# Interface edits in a minibinder against PaaJ

The binder covers a β-strand, the neighbouring helix and nearby loops of phenylacetate-CoA oxygenase subunit PaaJ from Chloroflexota.

Target sequence, possibly a single domain: MVSDGREAKGRLTRETILAVLETVKDPEIPTVSIVDLGLIYDVRVKDEEVEVDFAPTFVGCPALHAMEREIVERIQSLGAHSVRVRRVYRPPWTADRMNERARQALRELGIAPPRPAPAEITLTVFEKLPCPFCGSTDTRMENLFGPTSCRALFYCNTCQQPFEAFKPL

Starting 69-residue minibinder: GNYIEIEVEGNRIYVYAYVDGEPVELWVYDIRDKRRTRREAIRQVRQLAREYGIENEREAIRRVERILN

Structure prediction before any mutation:
């Protein structure tokens, strides 16, 4: 019947939790949420307990701990008594989990989005990466150790712009 | 090794499971109801110890008990 004063129970749904997770941003890509990056594999809600399966791949290694704590904080603000964040490695994260908003944001930052790879096309992460600014595949890797530990530096021969791409693994 | 680390910050208790030095699972509880939280956190420590072969189960339980006495 009517509201019985259980606002926390009404707020703890898969939908509201996913909505709050859209506010958790990658510290290196602050316009992109962990949902946009496809890092949330599952959300389960039972009573006041929330469980989140979170893929650590693709996120900058030093940021993982802070991001997990932010996930917890945002979900507990909805009234959860307990929150579990579990790092999941199976199935492996793949680039097709990233949505187009995230891909575009990466291009705007000069970072080549990882290519979606059907299993048969491949493992050649650095082969002819399209330039995020002009789309040319006339590109080369300049430095495996780019501006951050998780990214490598590339150069586009067509538009003469440096750009970055994420390292494999 | 495999171990559990217990942290407290504000009104939250954090239970981390580490496998070979890497955190693999985090449980966080609101400690407004200390008795409920103590019971649930201890149960979780035991479950994590079974799942991951945790080396310091007894020490982790004692730490929860000291924090949430």
């Amino acid at each position: 019947m009517v509201s019985d004063g259980r606002e926390a129970k009404g707020r703890l749904t898969r939908e509201t939790i996913l909505a709050v997770l859209e506010t958790v941003k990658d510290p290196e890509i602050p316009t992109v949420s962990i949902v946009d990056l496809g890092l949330i594999y599952d959300v389960r809600v039972k009573d006041e307990e929330v469980e989140v399966d979170f893929a650590p791949t693709f996120v900058g290694c030093p940021a993982l701990h802070a991001m997990e704590r932010e996930i917890v904080e945002r979900i507990q603000s909805l009234g959860a008594h307990s929150v579990r964040v579990r790092r999941v490695y199976r199935p492996p994260w793949t680039a097709d989990r990233m949505n187009e908003r995230a891909r575009q944001a990466l291009r705007e930052l000069g970072i080549a989005p990882p290519r979606p790879a059907p299993a048969e096309i491949t493992l050649t992460v650095f082969e002819k990466l399209p330039c995020p600014f002009c789309g040319s595949t006339d590109t080369r890797m300049e430095n495996l150790f780019g501006p951050t530990s998780c990214r490598a530096l590339f150069y586009c021969n067509t538009c003469q712009q440096p750009f970055e791409a994420f390292k494999p693994l | 090794g495999n171990y559990i680390e217990i942290e407290v910050e504000g009104n939250r208790i954090y239970v981390y499971a580490y496998v070979d030095g890497e955190p693999v699972e985090l449980w966080v509880y609101d400690i407004r109801d200390k008795r409920r939280t103590r019971r649930e956190a201890i149960r979780q420590v035991r479950q994590l110890a079974r799942e991951y072969g945790i080396e310091n189960e007894r020490e982790a339980i004692r730490r929860v008990e000291r924090i949430l006495n």

The binder's third strand pairs with the backbone of target H81, V83, V85 and R87. Its first two strands face R69, E73 and Q76 on the target helix, and its first helix meets target E48 and H81. All structures and binding effects are computed rather than measured, with outcomes reflecting a structure prediction model's assessment of the interface.

## Round 1: E25→H + D30→N + E40→D

Binder E25 forms a salt bridge with target R84, while D30 and E40 hydrogen-bond to target H81. The variant is predicted to bind worse than the start, which is retained. No reliable pose emerges. Losing the charge pair at position 25 is one plausible cause.

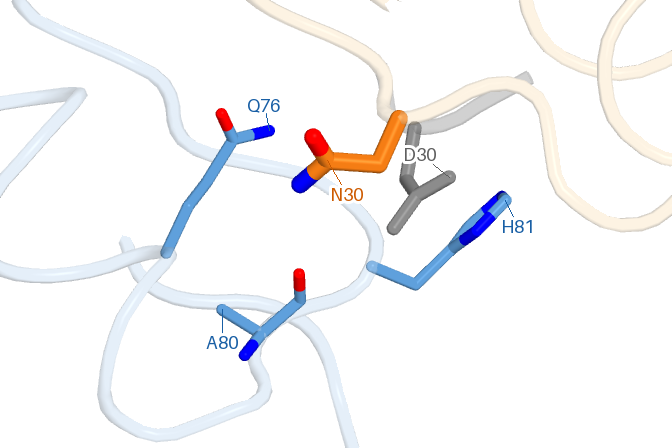
D30→N overlaid on the earlier pose, with the old side chain gray, the new one orange, and target Q76, A80 and H81 blue. Here and below, any dashes link polar atoms that lie close in one sampled model; the text counts only contacts that most of the models share.

## Round 2: E25→Q + R36→Y

Both edits replace salt-bridging residues: E25 pairs with target R84, and R36 with target E48. The predicted effect is negative, and the start stands. The binder cannot be placed confidently. Glutamine keeps glutamate's size without its charge, suggesting an electrostatic cost, though tyrosine may contribute.

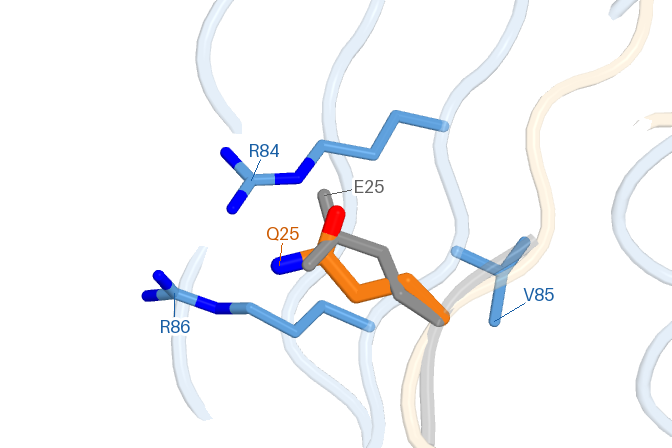
E25→Q overlaid on the earlier pose, with target R84, V85 and R86.

## Round 3: Q47→R + E65→R

Neither Q47, in the binder's first helix, nor E65, in its second, contacts the target consistently. The variant scores above the start and becomes the best design so far. R47 lies near the similarly charged target R84, and R65 makes no steady contact, so the contacts do not explain the gain.

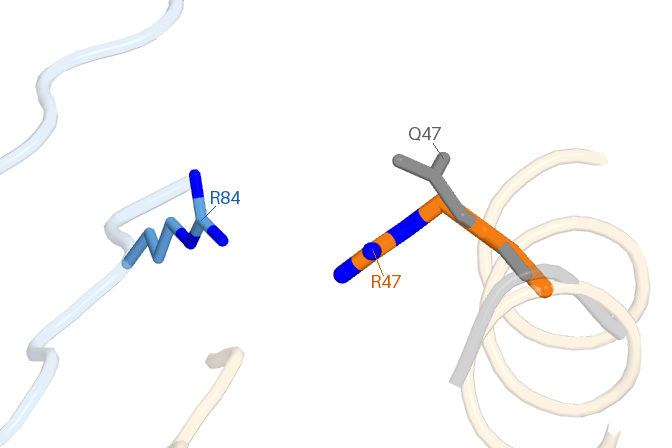
Q47→R beside target R84.

## Round 4: E7→T + E9→D

E7 and E9, on the binder's first strand, both form salt bridges with target R69. The edits are predicted to destabilize the complex and are dropped. D9 keeps its bridge, but T7 only grazes that arginine, and binder Y16 loses its hydrogen bond to it. Target R69 may be held best by two long acidic side chains.

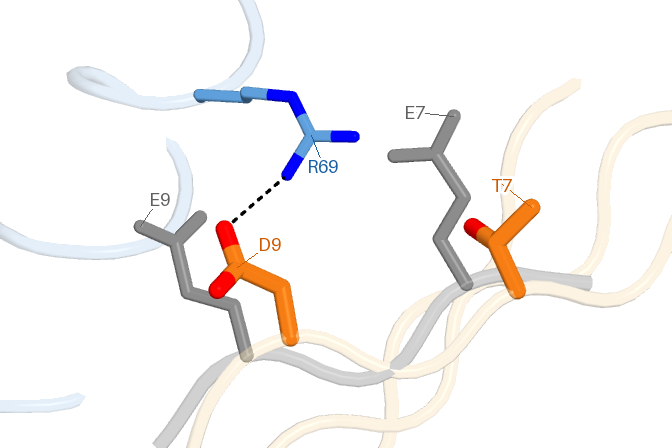
E7→T and E9→D beside target R69.

## Round 5: L26→M + R47→Y

Binder L26 pairs with the backbone of target V85 and rests against it, while R47 neighbours target R84. This is a poorer predicted binder than the best design so far, and is set aside. Its pose is uncertain. Flexible methionine may fit less snugly than branched leucine, but neither edit is isolated.

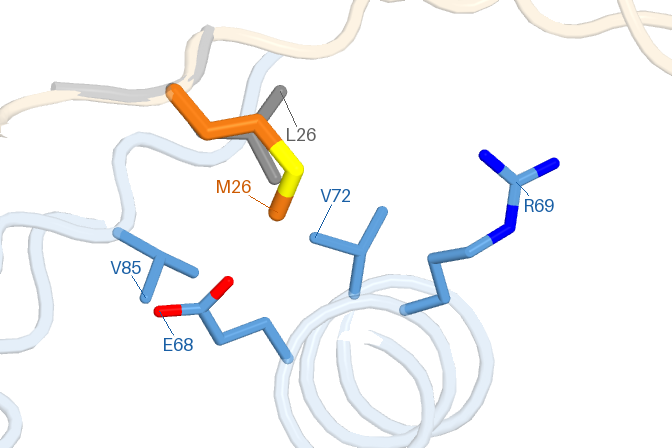
L26→M with target E68, R69, V72 and V85.

## Round 6: Y14→Q + E40→K

Y14, on the binder's second strand, lies against target R69, and E40 hydrogen-bonds to target H81. The variant scores far below the best design so far, and no dependable pose results. Removing the ring may deprive the arginine of a flat supporting surface; this round cannot separate that from the charge reversal.

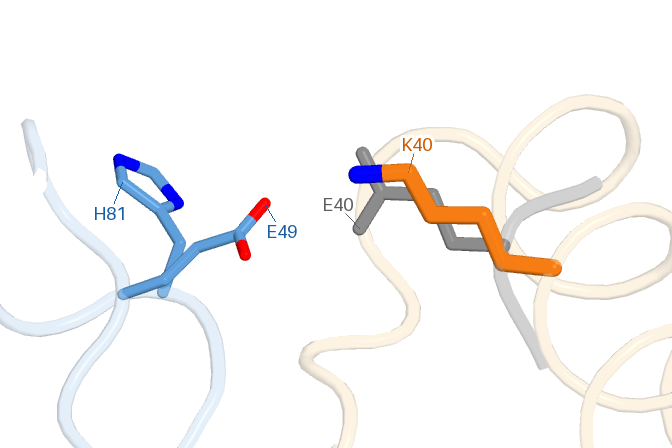
E40→K with target E49 and H81.

## Round 7: R12→K + V28→L + Y29→N

Binder R12 contacts target E73 and Q76, V28 touches target V72, and Y29 lies against target S82. The combination is predicted to stabilize the complex and is carried forward. L28 now spans target V72, E73 and Q76, N29 hydrogen-bonds to target H81, and K12 makes little contact. Leucine's longer reach plausibly fills space against the helix, though any of the edits could contribute.

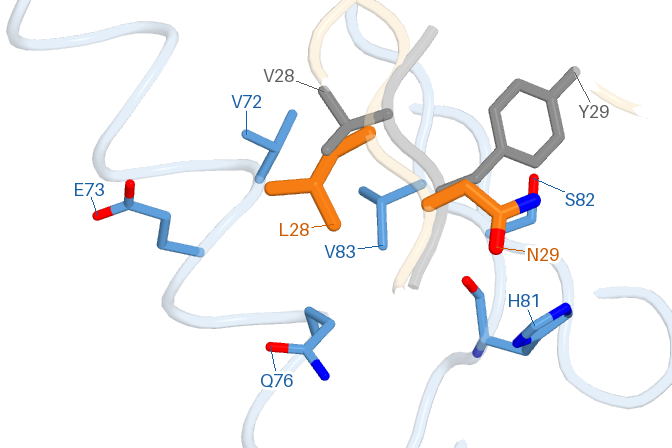
V28→L and Y29→N with target V72, E73, Q76, H81, S82 and V83.

## Round 8: Y16→E + R32→N

Binder Y16 hydrogen-bonds to target R69, and the loop residue R32 forms a salt bridge with target E48. Predicted binding worsens, so neither edit stays. E16 hydrogen-bonds to target H65 but approaches the acidic target E68, while N32 disengages. Repulsion and the lost bridge may both matter.

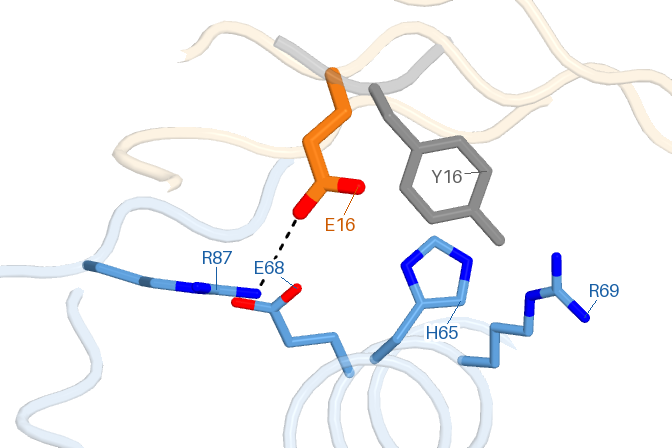
Y16→E with target H65, E68, R69 and R87.

## Round 9: L26→T + W27→M

Midway along the pairing strand, L26 nestles among target E68, R69, V72 and V85, and W27 hydrogen-bonds to target S82. The predicted effect is strongly negative, and the edits are discarded. T26 keeps the backbone pairing but packs only against target V72, while M27 leans on target R84. Small, polar threonine probably leaves the site underfilled.

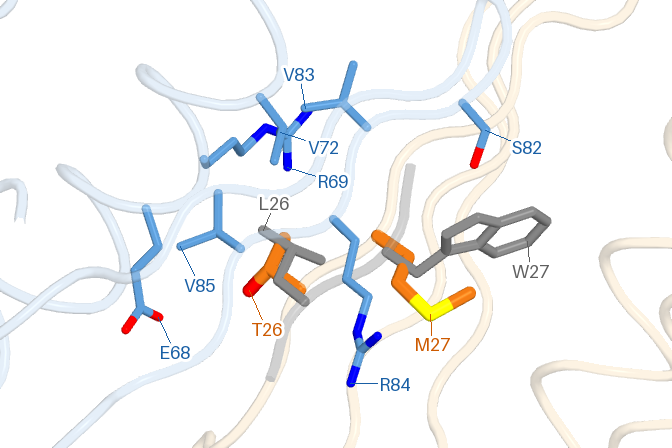
L26→T and W27→M with target E68, R69, V72 and S82 through V85.

## Round 10: Y18→L + L26→R + E40→Q

Binder Y18 skims target H65, L26 sits between the target's helix and strand, and E40 hydrogen-bonds to target H81. The variant is predicted to bind far worse than the best design so far. It has no convincing placement. Burying arginine's charge beside target V72 and V85 is a likely penalty.

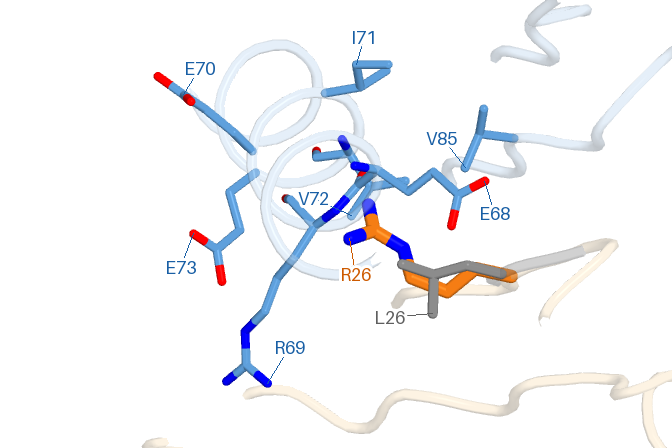
L26→R overlaid on the earlier pose, with target E68 through E73 and V85.

## Round 11: K12→E + R47→I

Binder K12 only brushes target Q76, whereas R47 presses against the positively charged target R84. The result is a better predicted binder, and both edits are kept. I47 scarcely contacts that arginine, and binder N29 gains a hydrogen bond to target S82. Relief of repulsion may outweigh placing E12 near the acidic target E73.

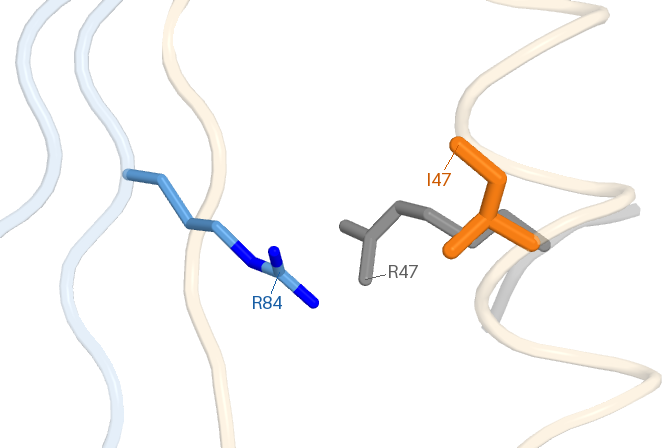
R47→I beside target R84.

## Round 12: E12→S + N29→F

Binder E12 sits close to target E73, and N29 hydrogen-bonds to target S82. This variant scores above the best design so far and replaces it. S12 hydrogen-bonds to target Q76, while F29 and binder W27 both rest on target S82. Removing a like-charge pair and adding aromatic packing could each help.

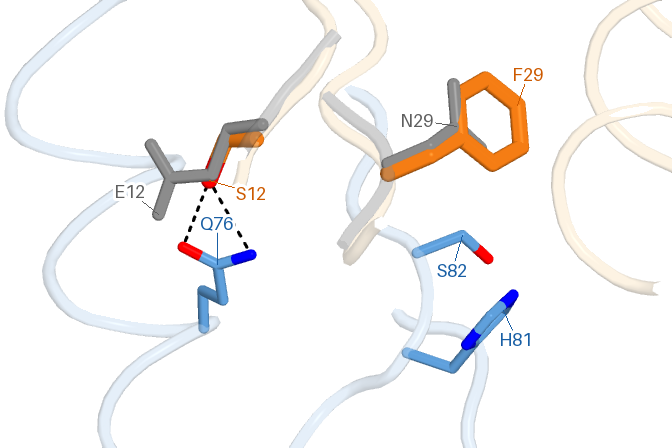
E12→S and N29→F with target Q76, H81 and S82.

## Round 13: E25→F + F29→P + T37→I

Binder E25 pairs with target R84, F29 covers target S82, and T37 hydrogen-bonds to target H81. The edits are predicted to destabilize the complex greatly and are dropped. The pose is unresolved. Proline probably distorts the pairing strand, while the other replacements cannot make the original polar contacts.

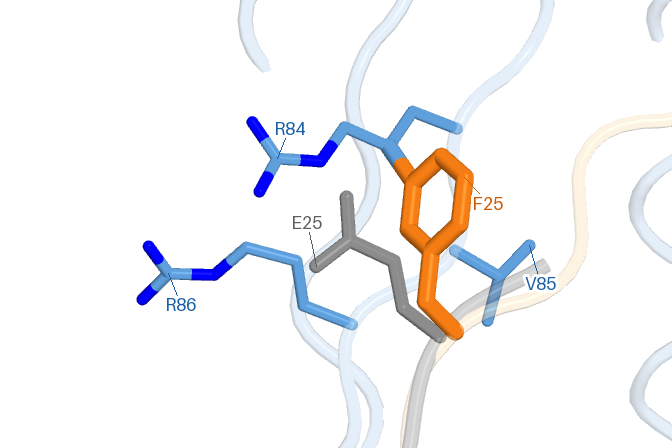
E25→F with target R84, V85 and R86.

## Round 14: W27→V + F29→H

Binder W27 spreads across target E49, S82 and R84, with F29 also on target S82. The variant scores below the best design so far, which stands. V27 packs only against target R84, and H29 makes glancing contacts. New salt bridges elsewhere apparently fail to compensate for the lost aromatic surface.

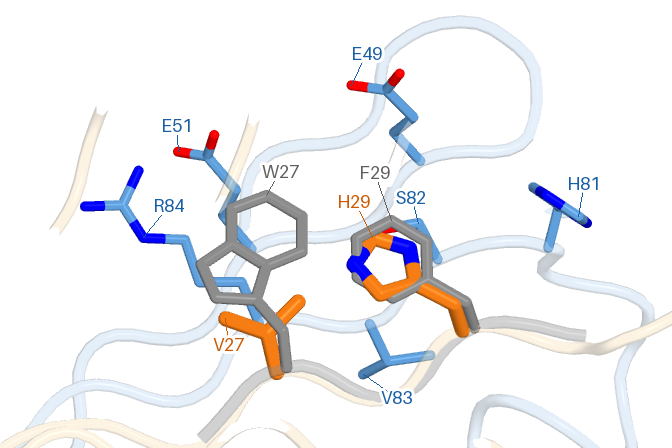
W27→V and F29→H with target E49, E51 and H81 through R84.

## Round 15: D30→E + E40→K

Binder D30 and E40 both hydrogen-bond to target H81, D30 through its backbone. Predicted binding is essentially unchanged, and the edits are not adopted. E30 preserves the backbone bond, and K40 forms a salt bridge with target E49. Tolerance of lysine here points toward Y14→Q as the liability in round 6, although the backgrounds differ.

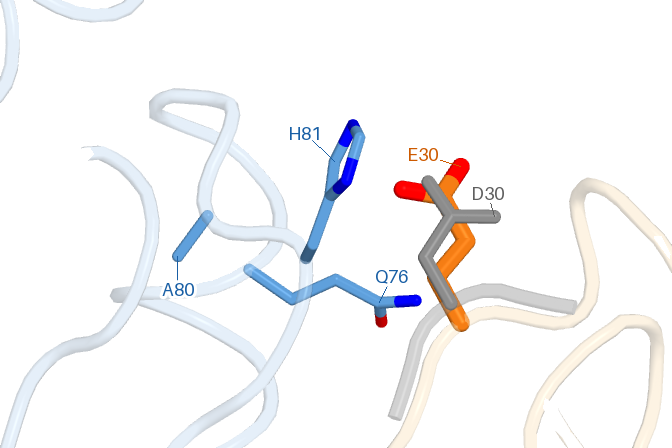
D30→E with target Q76, A80 and H81.

## Round 16: E7→Y + E51→D

Binder E7 forms a salt bridge with target R69, and binder E51 just reaches target R84. The predicted effect is negative, so neither edit is kept. Y7 lies against target R69 and hydrogen-bonds to it, binder Y16 switches its hydrogen bond to target H65, and D51 has no steady contact. A neutral ring seems an incomplete substitute for the charge.

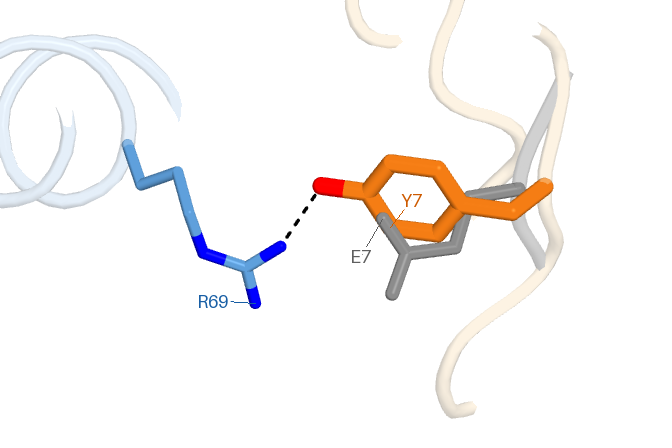
E7→Y beside target R69.

## Round 17: E9→D + S12→L

Binder E9 pairs with target R69, and S12 hydrogen-bonds to target Q76. The variant is a much poorer predicted binder and is set aside. It adopts a different pose, with L12 against target R69 and V72 and the D9 salt bridge intact. A hydrophobic side chain at position 12 may encourage this alternative arrangement.

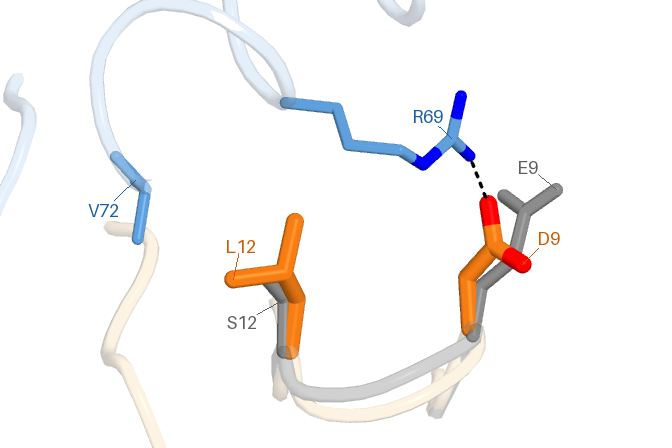
E9→D and S12→L with target R69 and V72, the old binder overlaid on the new pose.

## Round 18: E7→I + E9→D

The two binder glutamates share target R69 as their salt-bridge partner. This variant is predicted to bind far worse, leaving the best design so far in place. D9 retains its bridge, but I7 disengages and binder Y16 loses its hydrogen bond to the arginine. As in round 4, disruption of this network is the likely cause.

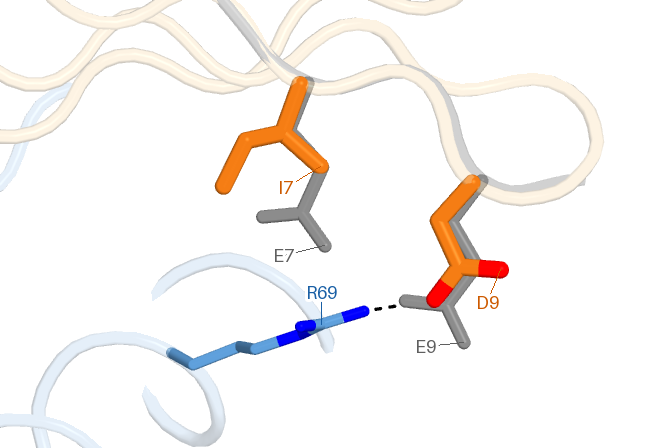
E7→I and E9→D beside target R69.

## The final design and what the target favors

The best design overall comes from round 12 and is predicted to bind far better than the start. It carries R12→S + V28→L + Y29→F + Q47→I + E65→R, and its interface is modelled with confidence.

Final sequence: GNYIEIEVEGNSIYVYAYVDGEPVELWLFDIRDKRRTRREAIRQVRILAREYGIENEREAIRRVRRILN

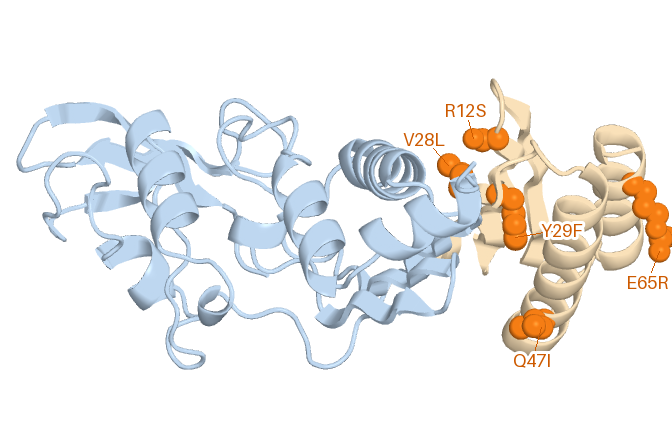
The final complex, with the target pale blue, the binder pale orange and side chains that differ from the start as orange spheres.

The predictions favor a regular binder strand whose positions 24, 26, 28 and 30 pair with the target backbone. On one face, leucines at 26 and 28 pack around target V72. On the other, glutamate at 25 pairs with target R84, and large aromatics at 27 and 29 cover target S82.

Along the target helix, they favor binder glutamates at 7 and 9 and tyrosines at 14 and 16 surrounding target R69, with a small polar residue at 12 facing target Q76. Binder positions 30 and 40 appear more tolerant, and isoleucine seems preferable to arginine at 47.

The predictions disfavor polar or charged residues at binder position 26, proline in the pairing strand, leucine at 12, and loss of the acids facing target R69 and R84. Because every round combines edits, each single-position preference remains an inference.